# Substitutions in an antibody Fv against a Burkholderiaceae DUF2442 domain-containing protein

Target sequence: MINRVRPIAIAVTVEENSFTVHLKDGRTLRVPWRPYPNLLAATPQQKKAVRISAPGGGLHWDQLDEDISVRGLMRDAERRYLEERPKSVAVAVKVDINDL

Starting Fv, numbered sequentially along each chain: VH: QVQLVQSGAEVKKPGASVKVSCKASGYTFTNYYMHWVRQAPGQGLEWMGRINAKDGDTKYAPRLQDRVTMTRDTSTSTVYMELSSLRSEDTAVYYCARSKPNRKQGLDYWGQGTTVTVSS VL: DVVMTQSPLSLPVTLGQPASISCKSSQSLVDDDGDDLLNWFQQRPGQSPRRLIYEAAILFSGVPDRFSGSGSGTDFTLKISRVEAEDVGVYYCMQNLQLPYTFGQGTRLEIK

Folding the sequences together gives this model.
Amino acid sequence: MINRVRPIAIAVTVEENSFTVHLKDGRTLRVPWRPYPNLLAATPQQKKAVRISAPGGGLHWDQLDEDISVRGLMRDAERRYLEERPKSVAVAVKVDINDL
Amino acid sequence: QVQLVQSGAEVKKPGASVKVSCKASGYTFTNYYMHWVRQAPGQGLEWMGRINAKDGDTKYAPRLQDRVTMTRDTSTSTVYMELSSLRSEDTAVYYCARSKPNRKQGLDYWGQGTTVTVSS
Amino acid sequence: DVVMTQSPLSLPVTLGQPASISCKSSQSLVDDDGDDLLNWFQQRPGQSPRRLIYEAAILFSGVPDRFSGSGSGTDFTLKISRVEAEDVGVYYCMQNLQLPYTFGQGTRLEIK
């Protein structure tokens, strides 16, 4: 299957520990800074200086020489979610809070 | 600002060698790859190879691998491309071009070009 | 080696009119992440190549939004919505999926 639909960013809001991409289709994506070393190391003012290129597929921090694909951000977020998901069946001794 | 400044024009005879330099500024030199791309007069672009500025690892185009050598000097933030056994077909403008660690963005900044003329 | 084929090779355009340039690759440019590793460059007369687009459709900083890229797999298109005099030059596609990187033959855009 060919994924030819590219997401379109319409706004970015910047916070202390993350930025949030708002998509044309109504979805939002909160992105932490840590996977992006140039952004992580930037000052708060530099972090806020983000621009969306037409038609909405790229985010740009011109002062930091950082150009990021919105499609790539979504894929990276999905990978982080899958990698951080509990994968093993927990065999550890657990205390059932209702039994205590 | 990112800037790539190349050495001046060269005129060579067939069989000689040429060494072109590319001095980088405005970014952390060792965090990026440097590529060389050439353009024969009136023709298109040919990728020659690249070097990792951090460790000096190289990859060359198979057509040129027997004649091209790329090196770098981290103390001067400079990359060198040497082409040996020159032929008239090697007459071209030679460009250095940078790539970010995420290679998906391709070649982002280019030097001004160095004209190499090979004539008998 | 991945062969990149551009068409047309020469593109005369009236100022203010749209322009469209095709690039076709001999094999898919989709990487393991599902991204199309296709770039567009502009070379104005007497100048070095200049970056325009990466990943088929994403504009670099400083590139005017009248430029757009589309396509996927093996078929790609660069469009200029309204050609300006400064757009004169040669346009190249390049694949960066695998070494050696390979370029299309170039499309010369001229104002007629």
């Amino acid at each position: 299957m060919i994924n030819r639909v590219r997401p379109i960013a319409i706004a970015v809001t910047v916070e202390e520990n993350s930025f949030t991409v708002h998509l044309k289709d109504g979805r939002t994506l909160r992105v932490p800074w840590r996977p992006y070393p140039n952004l992580l190391a930037a000052t708060p003012q530099q972090k806020k200086a983000v621009r969306i290129s037409a038609p909405g597929g790229g985010l740009h921090w011109d002062q930091l020489d950082e150009d990021i694909s919105v499609r790539g951000l979504m894929r990276d977020a999905e990978r982080r979610y899958l990698e951080e998901r509990p994968k093993s069946v927990a065999v550890a001794v657990k205390v059932d809070i209702n039994d205590l | 600002q990112v800037q790539l400044v190349q050495s001046g024009a060269e005129v060579k005879k067939p069989g000689a060698s040429v060494k072109v330099s590319c001095k980088a500024s405005g970014y952390t030199f060792t965090n990026y790859y440097m590529h060389w791309v050439r353009q024969a007069p009136g023709q298109g672009l040919e990728w020659m190879g690249r070097i990792n500025a951090k460790d000096g690892d190289t990859k060359y185009a198979p057509r040129l691998q027997d004649r091209v050598t790329m090196t770098r000097d981290t103390s001067t933030s400079t990359v060198y491309m040497e082409l040996s056994s020159l032929r008239s077909e090697d007459t071209a403008v030679y460009y250095c071009a940078r790539s970010k660690p995420n290679r998906k963005q391709g070649l982002d900044y280019w030097g001004q070009g160095t004209t190499v003329t090979v004539s008998s | 080696d991945v062969v990149m084929t551009q068409s047309p090779l020469s593109l005369p355009v009236t100022l203010g009119q749209p322009a469209s340039i095709s690039c076709k690759s001999s094999q898919s440019l989709v990487d393991d992440d599902g991204d199309d590793l296709l770039n567009w460059f502009q070379q104005r007369p007497g100048q070095s190549p200049r970056r325009l687009i990466y990943e088929a459709a994403i504009l670099f900083s400083g590139v005017p939004d009248r430029f757009s890229g589309s396509g996927s797999g093996t078929d790609f298109t660069l469009k200029i919505s309204r050609v300006e005099a400064e757009d004169v030059g040669v346009y190249y596609c390049m694949q960066n999926l695998q070494l050696p990187y390979t370029f299309g033959q170039g499309t010369r855009l001229e104002i007629k």

All structures and effects on binding were computed predictions, and none was measured.

## Step 1: light-chain p.Asp32Ser

Light-chain Asp32, in CDR-L1, had no stable contact with the target. Note on p.Asp32Ser: predicted binding went up. Ser32 made no stable contact either, so nothing local explained the gain. Elsewhere, light-chain Ser61 picked up target Arg51 and His60, while hydrogen bonds to target Arg6, Asp67 and Ser69 were lost. This variant became the working design.

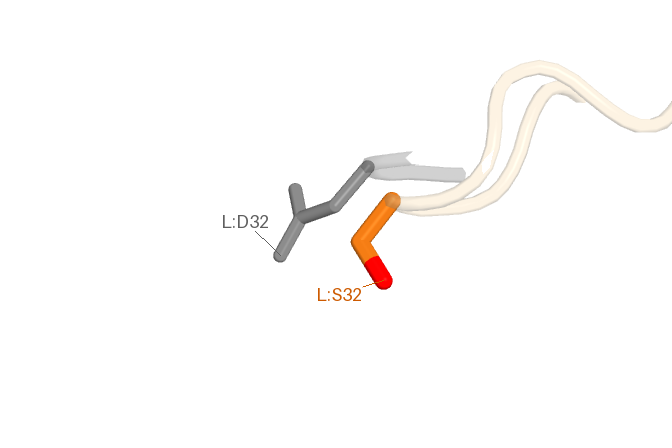
Light-chain p.Asp32Ser, with the old side chain gray and the new one orange; target residues, blue in close-ups, were too distant to draw. These views use one predicted model apiece and draw its polar contacts as dashes; only those that persist from model to model count as bonds in the text.

## Step 2: light-chain p.Ala57Tyr

Light-chain Ala57, in CDR-L2, rested against target Arg6. With p.Ala57Tyr, predicted binding came out much stronger than for the working design. Tyr57 reached target Pro55 as well as Arg6, and light-chain Tyr54 settled against target His60. Arginine and proline both stack well with aromatic rings, which probably let tyrosine cover a surface beyond alanine's reach. The substitution was kept.

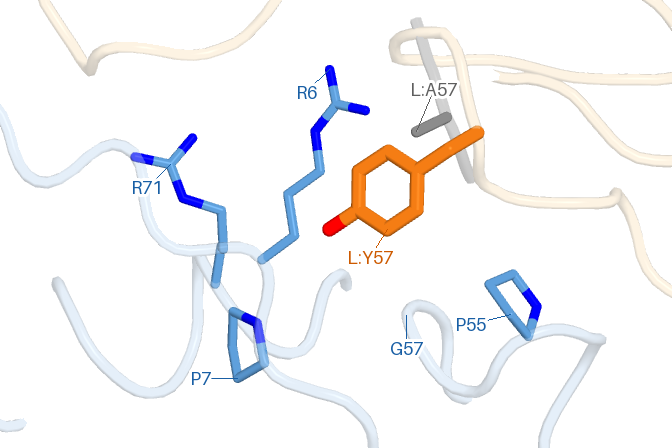
Light-chain p.Ala57Tyr beside target Arg6, Pro55 and Gly57.

## Step 3: heavy-chain p.Tyr109Ser and light-chain p.Glu55Ser

Heavy-chain Tyr109 (CDR-H3) grazed target Asp65, and light-chain Glu55 (CDR-L2) grazed target Ser69. What the pair produced was far weaker predicted binding. Neither serine held a contact, and salt bridges disappeared between heavy-chain Lys100 and target Asp65 and between light-chain Asp35 and target Arg75. Either original residue may have supported neighbouring loops. Both substitutions were dropped.

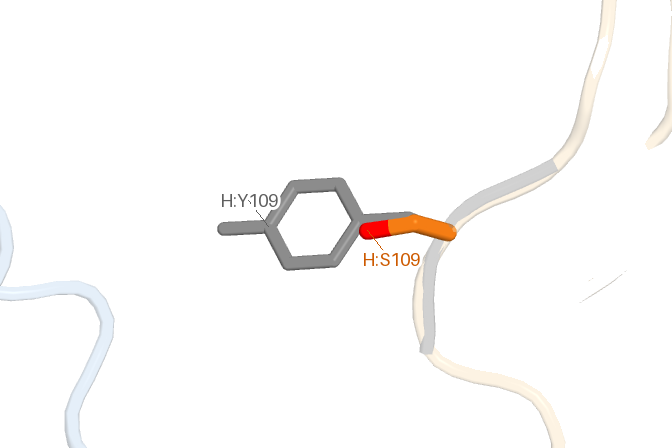
Heavy-chain p.Tyr109Ser, with the old binder laid onto the new pose and no target residue near enough to draw.

## Step 4: heavy-chain p.Gln105Thr and light-chain p.Leu59Ser

Heavy-chain Gln105 (CDR-H3) lay against target Asp67. Light-chain Leu59 (CDR-L2) touched target Ala54 and hydrogen-bonded through its backbone to target Ser53, Ala54 and His60. When both substitutions were introduced, the predicted verdict for binding was improvement.

Those contacts persisted, and the Ser59 hydroxyl added a hydrogen bond to the target Ala54 backbone. Heavy-chain Arg103 also gained a salt bridge to target Glu66 and a hydrogen bond to the target Asp67 backbone. These polar contacts may have helped, though neither substitution could be credited alone. Both were carried forward.

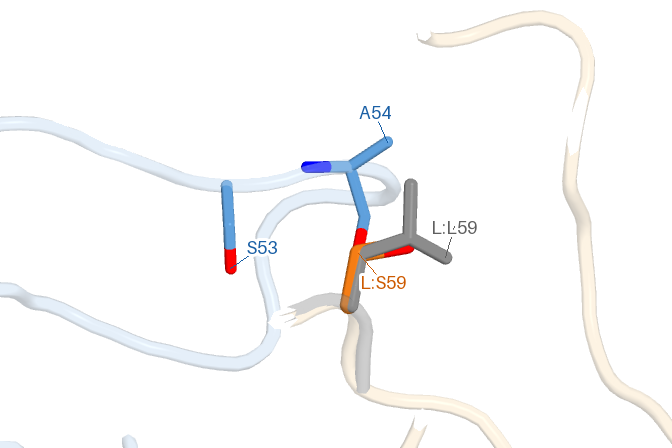
Light-chain p.Leu59Ser beside target Ser53 and Ala54.

## Step 5: heavy-chain p.Thr105Arg

Heavy-chain Thr105 sat against target Asp67. Note on p.Thr105Arg: predicted binding fell sharply. Arg105 still touched Asp67 and hydrogen-bonded to its backbone, but heavy-chain Arg103 lost its own bond there, and heavy-chain Lys100 lost its salt bridge to target Asp65. Another long cation probably disturbed this already basic loop. Thr105 stayed.

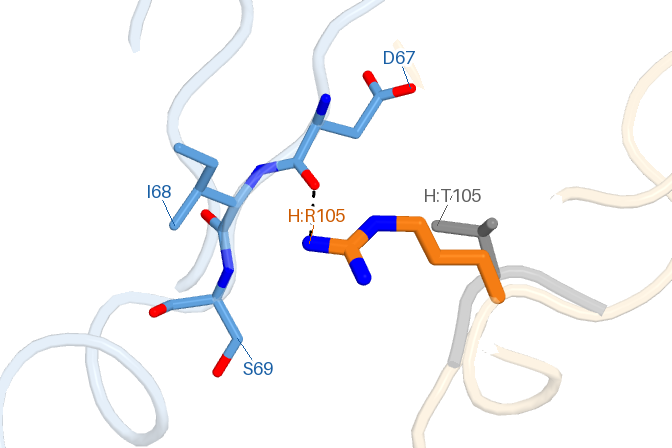
Heavy-chain p.Thr105Arg beside target Asp67, Ile68 and Ser69.

## Step 6: light-chain p.Tyr57Ile

Light-chain Tyr57 spanned target Arg6 and Pro55. With p.Tyr57Ile, modelled binding came out much weaker than for the working design. Ile57 touched only Arg6, suggesting that hydrophobicity could not replace the ring's reach. Tyrosine was retained.

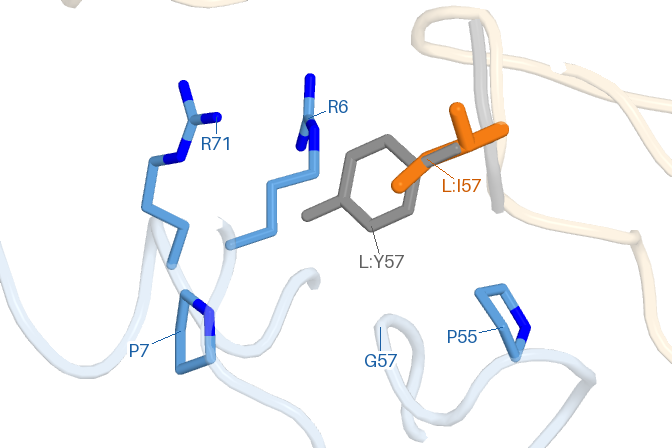
Light-chain p.Tyr57Ile with target Arg6, Pro7 and Pro55.

## Step 7: light-chain p.Gly34Ser

The backbone of light-chain Gly34, in CDR-L1, hydrogen-bonded to target Arg71. What p.Gly34Ser produced was essentially unaltered predicted binding. Ser34 gave up that bond and touched target Ile2, possibly an even trade. The working design kept glycine.

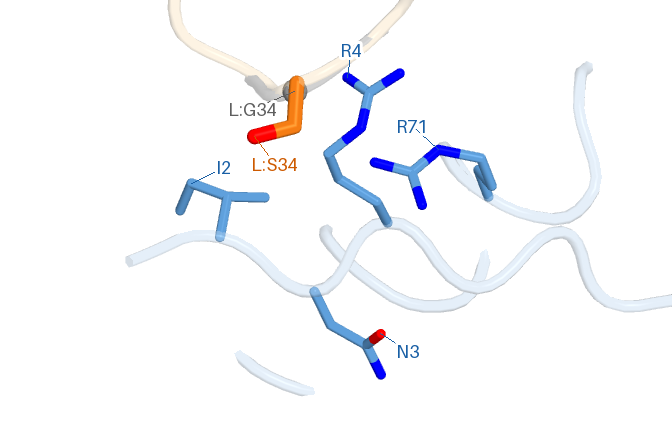
Light-chain p.Gly34Ser near target Ile2, Arg4 and Arg71.

## Step 8: light-chain p.Ile58Arg

Light-chain Ile58, in CDR-L2, lay over target Gly57. When p.Ile58Arg was introduced, the predicted verdict for binding was severe impairment. The complex could not be modelled reliably, leaving no contacts to interpret. A long, charged side chain may have fitted poorly against the backbone that glycine leaves exposed. The substitution was discarded.

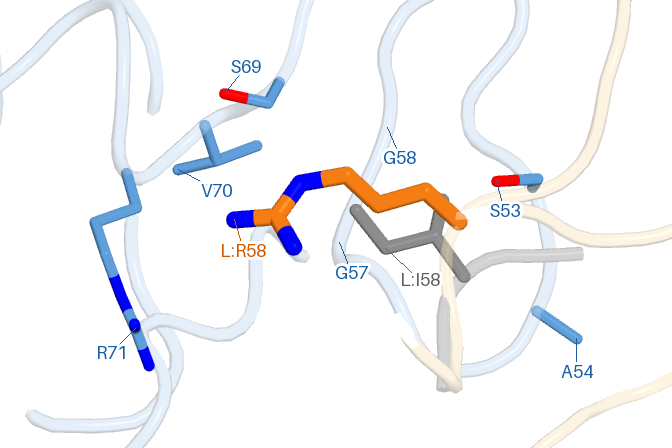
Light-chain p.Ile58Arg with target Gly57, Ser69 and Arg71.

## Step 9: light-chain p.Ile58Val

Light-chain Ile58, the partner of target Gly57, was next shortened by one carbon. Note on p.Ile58Val: predicted binding went down steeply. Val58 still met Gly57, but light-chain Tyr54 no longer packed against target His60, nor light-chain Ser59 against target Ala54. Isoleucine's exact bulk may have set how this whole segment was seated, and it stayed.

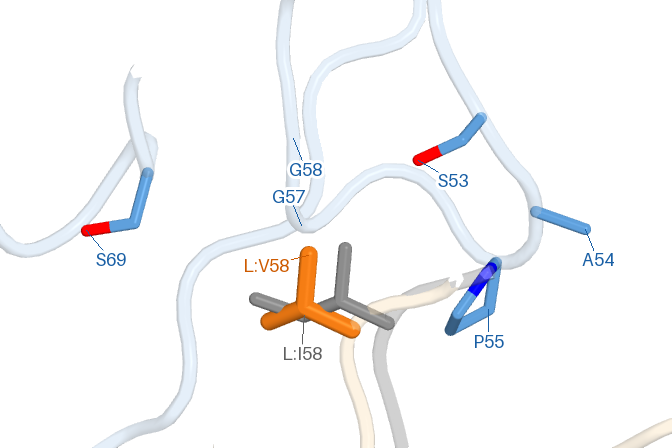
Light-chain p.Ile58Val with target Ala54, Gly57 and Ser69.

## Step 10: light-chain p.Ser59Arg

Light-chain Ser59 hydrogen-bonded to target Ser53, Ala54 and His60. With p.Ser59Arg, computed binding came out far weaker than for the working design. Arg59 preserved most contacts but lost the backbone-to-backbone bond with Ala54. That loss, or added positive charge near the target strand carrying Arg51, may have been responsible. Serine remained.

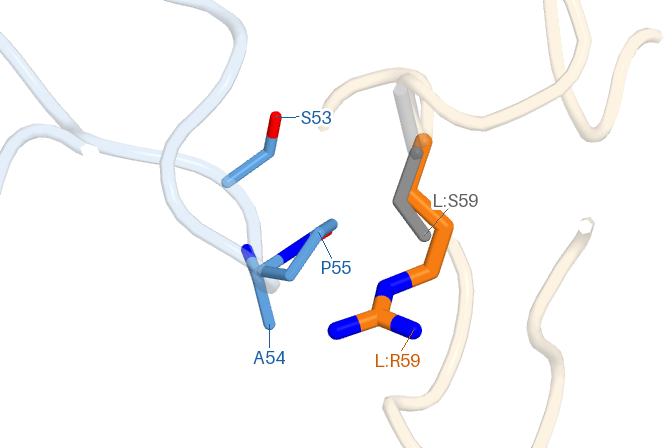
Light-chain p.Ser59Arg beside target Ser53, Ala54 and Pro55.

## Step 11: light-chain p.Asp35Thr and p.Tyr57Gln

Light-chain Asp35 (CDR-L1) formed salt bridges with target Arg71 and Arg75, while light-chain Tyr57 covered target Arg6 and Pro55. What these substitutions produced was much weaker predicted binding. Thr35 only brushed its two arginines, Gln57 kept Arg6 but missed Pro55, and contacts around target Asp65 were reshuffled. Losing either the charge or the ring could have mattered. Neither substitution was kept.

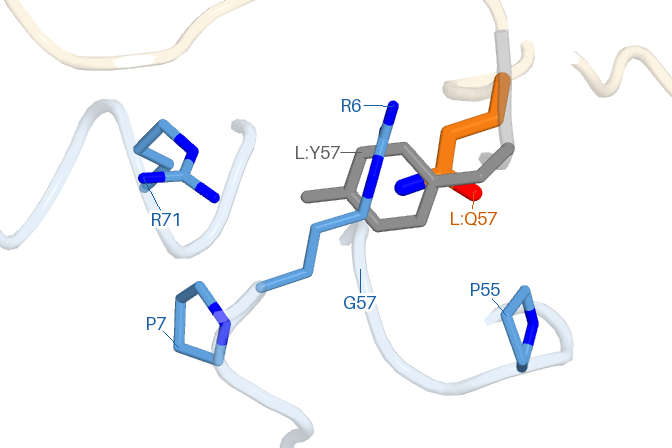
Light-chain p.Tyr57Gln with target Arg6, Pro55 and Arg71.

## Step 12: light-chain p.Ser59Glu

Light-chain Ser59 held the target Ala54 backbone through both its hydroxyl and its own backbone. When p.Ser59Glu was introduced, the predicted verdict for binding was no appreciable change. Glu59 lost the side-chain hydrogen bond but kept all those made by its backbone, suggesting that the hydroxyl was dispensable. The working design was left as it was.

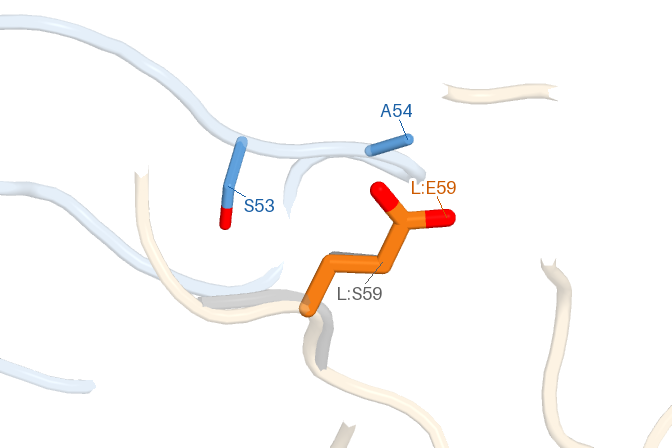
Light-chain p.Ser59Glu beside target Ser53 and Ala54.

## Step 13: light-chain p.Tyr54Asn

Light-chain Tyr54, a framework residue, leaned on target His60. Note on p.Tyr54Asn: predicted binding went down. Asn54 made no lasting contact, probably because it was too short to replace a ring against the histidine. Tyrosine stayed.

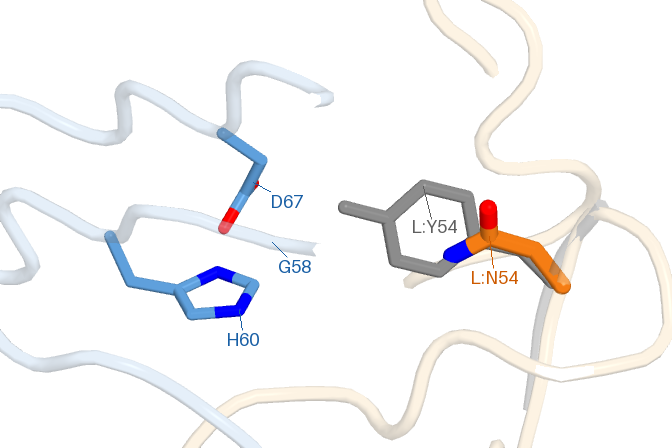
Light-chain p.Tyr54Asn with target Gly58, His60 and Asp67.

## Step 14: light-chain p.Tyr57Ala and p.Ser59Gln

Light-chain Tyr57 contacted target Arg6 and Pro55, and light-chain Ser59 bonded to target Ser53, Ala54 and His60. With both substitutions, predicted binding came out much weaker than for the working design. Ala57 lost Pro55, while Gln59 still touched Ala54 but hydrogen-bonded only to Ser53. Step 2 suggested that removing the ring contributed, but glutamine's share was unresolved. Both were dropped.

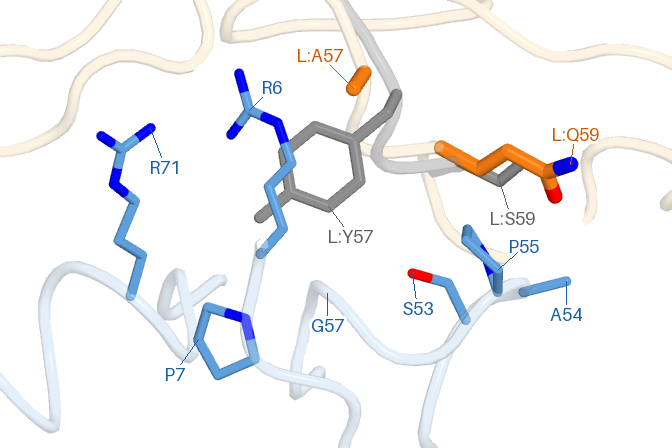
Light-chain p.Tyr57Ala and p.Ser59Gln with target Arg6, Ser53, Ala54 and Pro55.

## Step 15: light-chain p.Ser61Glu

Light-chain Ser61, in CDR-L2, hydrogen-bonded to target Arg51 and Asp62 and touched target His60. What p.Ser61Glu produced was far weaker modelled binding. Glu61 formed a salt bridge with Arg51 but brought its negative charge close to Asp62 and left His60. Heavy-chain Arg103 also lost its salt bridge to target Glu66. A small neutral hydroxyl probably suited this site of mixed charge better, and serine was retained.

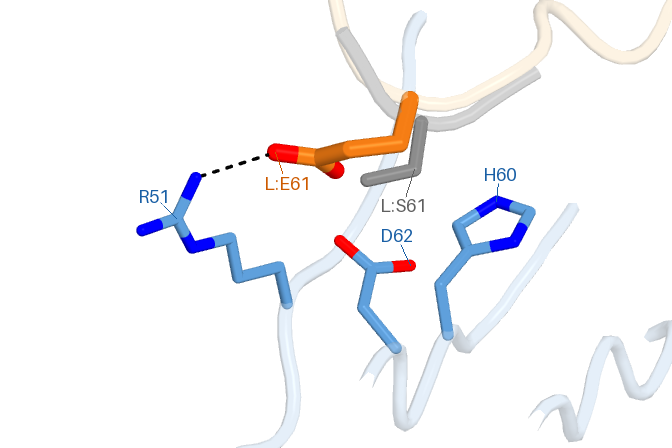
Light-chain p.Ser61Glu among target Arg51, His60 and Asp62.

## Step 16: light-chain p.Asp33Ser

Light-chain Asp33, in CDR-L1, lay against target Arg75 in a salt bridge. When p.Asp33Ser was introduced, the predicted verdict for binding was little or no change. Ser33 still touched Arg75 without the charge pairing, perhaps tolerated because light-chain Asp35 also paired with that arginine. The substitution was not adopted.

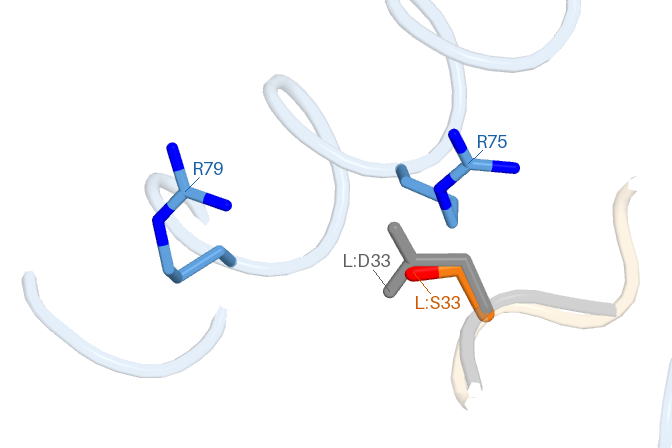
Light-chain p.Asp33Ser near target Arg75 and Arg79.

## Step 17: light-chain p.Ile58Ser

Light-chain Ile58 presented a branched hydrocarbon to target Gly57. Note on p.Ile58Ser: predicted binding dropped greatly. No trustworthy arrangement of the complex emerged, so contacts offered no explanation. As with valine, too little nonpolar bulk was a plausible cause. Isoleucine remained.

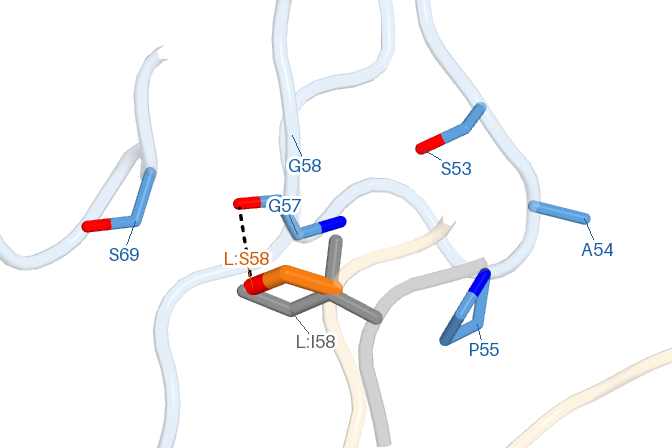
Light-chain p.Ile58Ser with target Ala54, Gly57 and Ser69.

## Step 18: light-chain p.Tyr57Trp

The ring of light-chain Tyr57 lay across target Arg6 and Pro55. With p.Tyr57Trp, predicted binding came out about equal to that of the working design. Trp57 kept both contacts and added target Ile8 and Gly57, while light-chain Gly34 lost its bond to target Arg71. A ring reaching Pro55 appeared sufficient, with no net benefit from more surface. Tyrosine was kept.

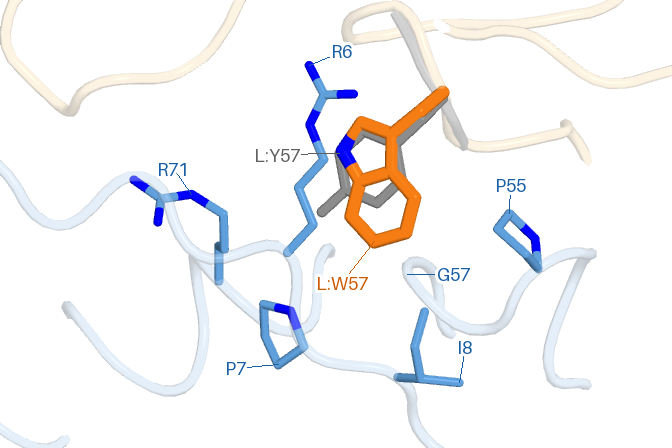
Light-chain p.Tyr57Trp with target Arg6, Ile8, Pro55 and Gly57.

## Light-chain p.Asp32Ser, p.Ala57Tyr and p.Leu59Ser with heavy-chain p.Gln105Thr

The working design from step 4 was the best overall, with a confidently modelled interface and far stronger predicted binding than the start.

Final sequence: VH: QVQLVQSGAEVKKPGASVKVSCKASGYTFTNYYMHWVRQAPGQGLEWMGRINAKDGDTKYAPRLQDRVTMTRDTSTSTVYMELSSLRSEDTAVYYCARSKPNRKTGLDYWGQGTTVTVSS VL: DVVMTQSPLSLPVTLGQPASISCKSSQSLVDSDGDDLLNWFQQRPGQSPRRLIYEAYISFSGVPDRFSGSGSGTDFTLKISRVEAEDVGVYYCMQNLQLPYTFGQGTRLEIK

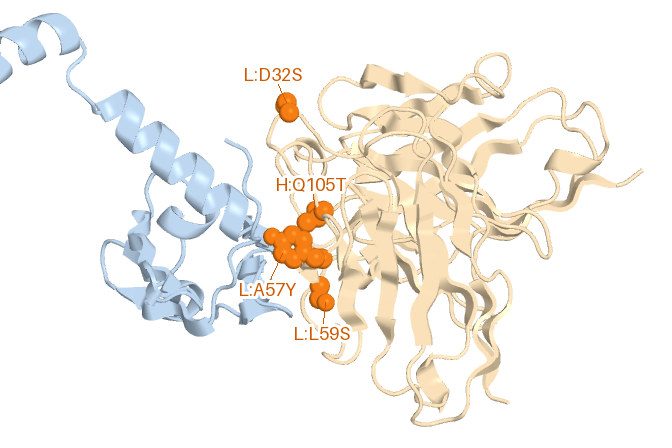
The whole final complex, with the target pale blue, the binder pale orange and side chains that differ from the start as orange spheres.

The predictions favored an interface built around CDR-L2. On the light chain, this meant tyrosine or tryptophan at 57 across target Arg6 and Pro55, isoleucine at 58 over target Gly57, and tyrosine at 54 against target His60. Light-chain position 59 accepted serine or glutamate, both of which preserved backbone pairing with target Ala54, while position 61 favored serine between target Arg51 and Asp62.

Around this core, the models favored complementary charges. Light-chain Asp35 and Asp36 met target arginines, while heavy-chain Arg98, Lys100 and Arg103 met the target's acidic Asp65 to Asp67 stretch, with compact, neutral Thr105 alongside. Light-chain positions 33 and 34 each tolerated serine.

The predictions disfavored removing the rings at light-chain 54 or 57, shrinking or charging light-chain 58, and changing heavy-chain Tyr109 and light-chain Glu55 to serine together. They also disfavored arginine at light-chain 59 or heavy-chain 105 and glutamate at light-chain 61, although the last two each had an opposite charge nearby on the target.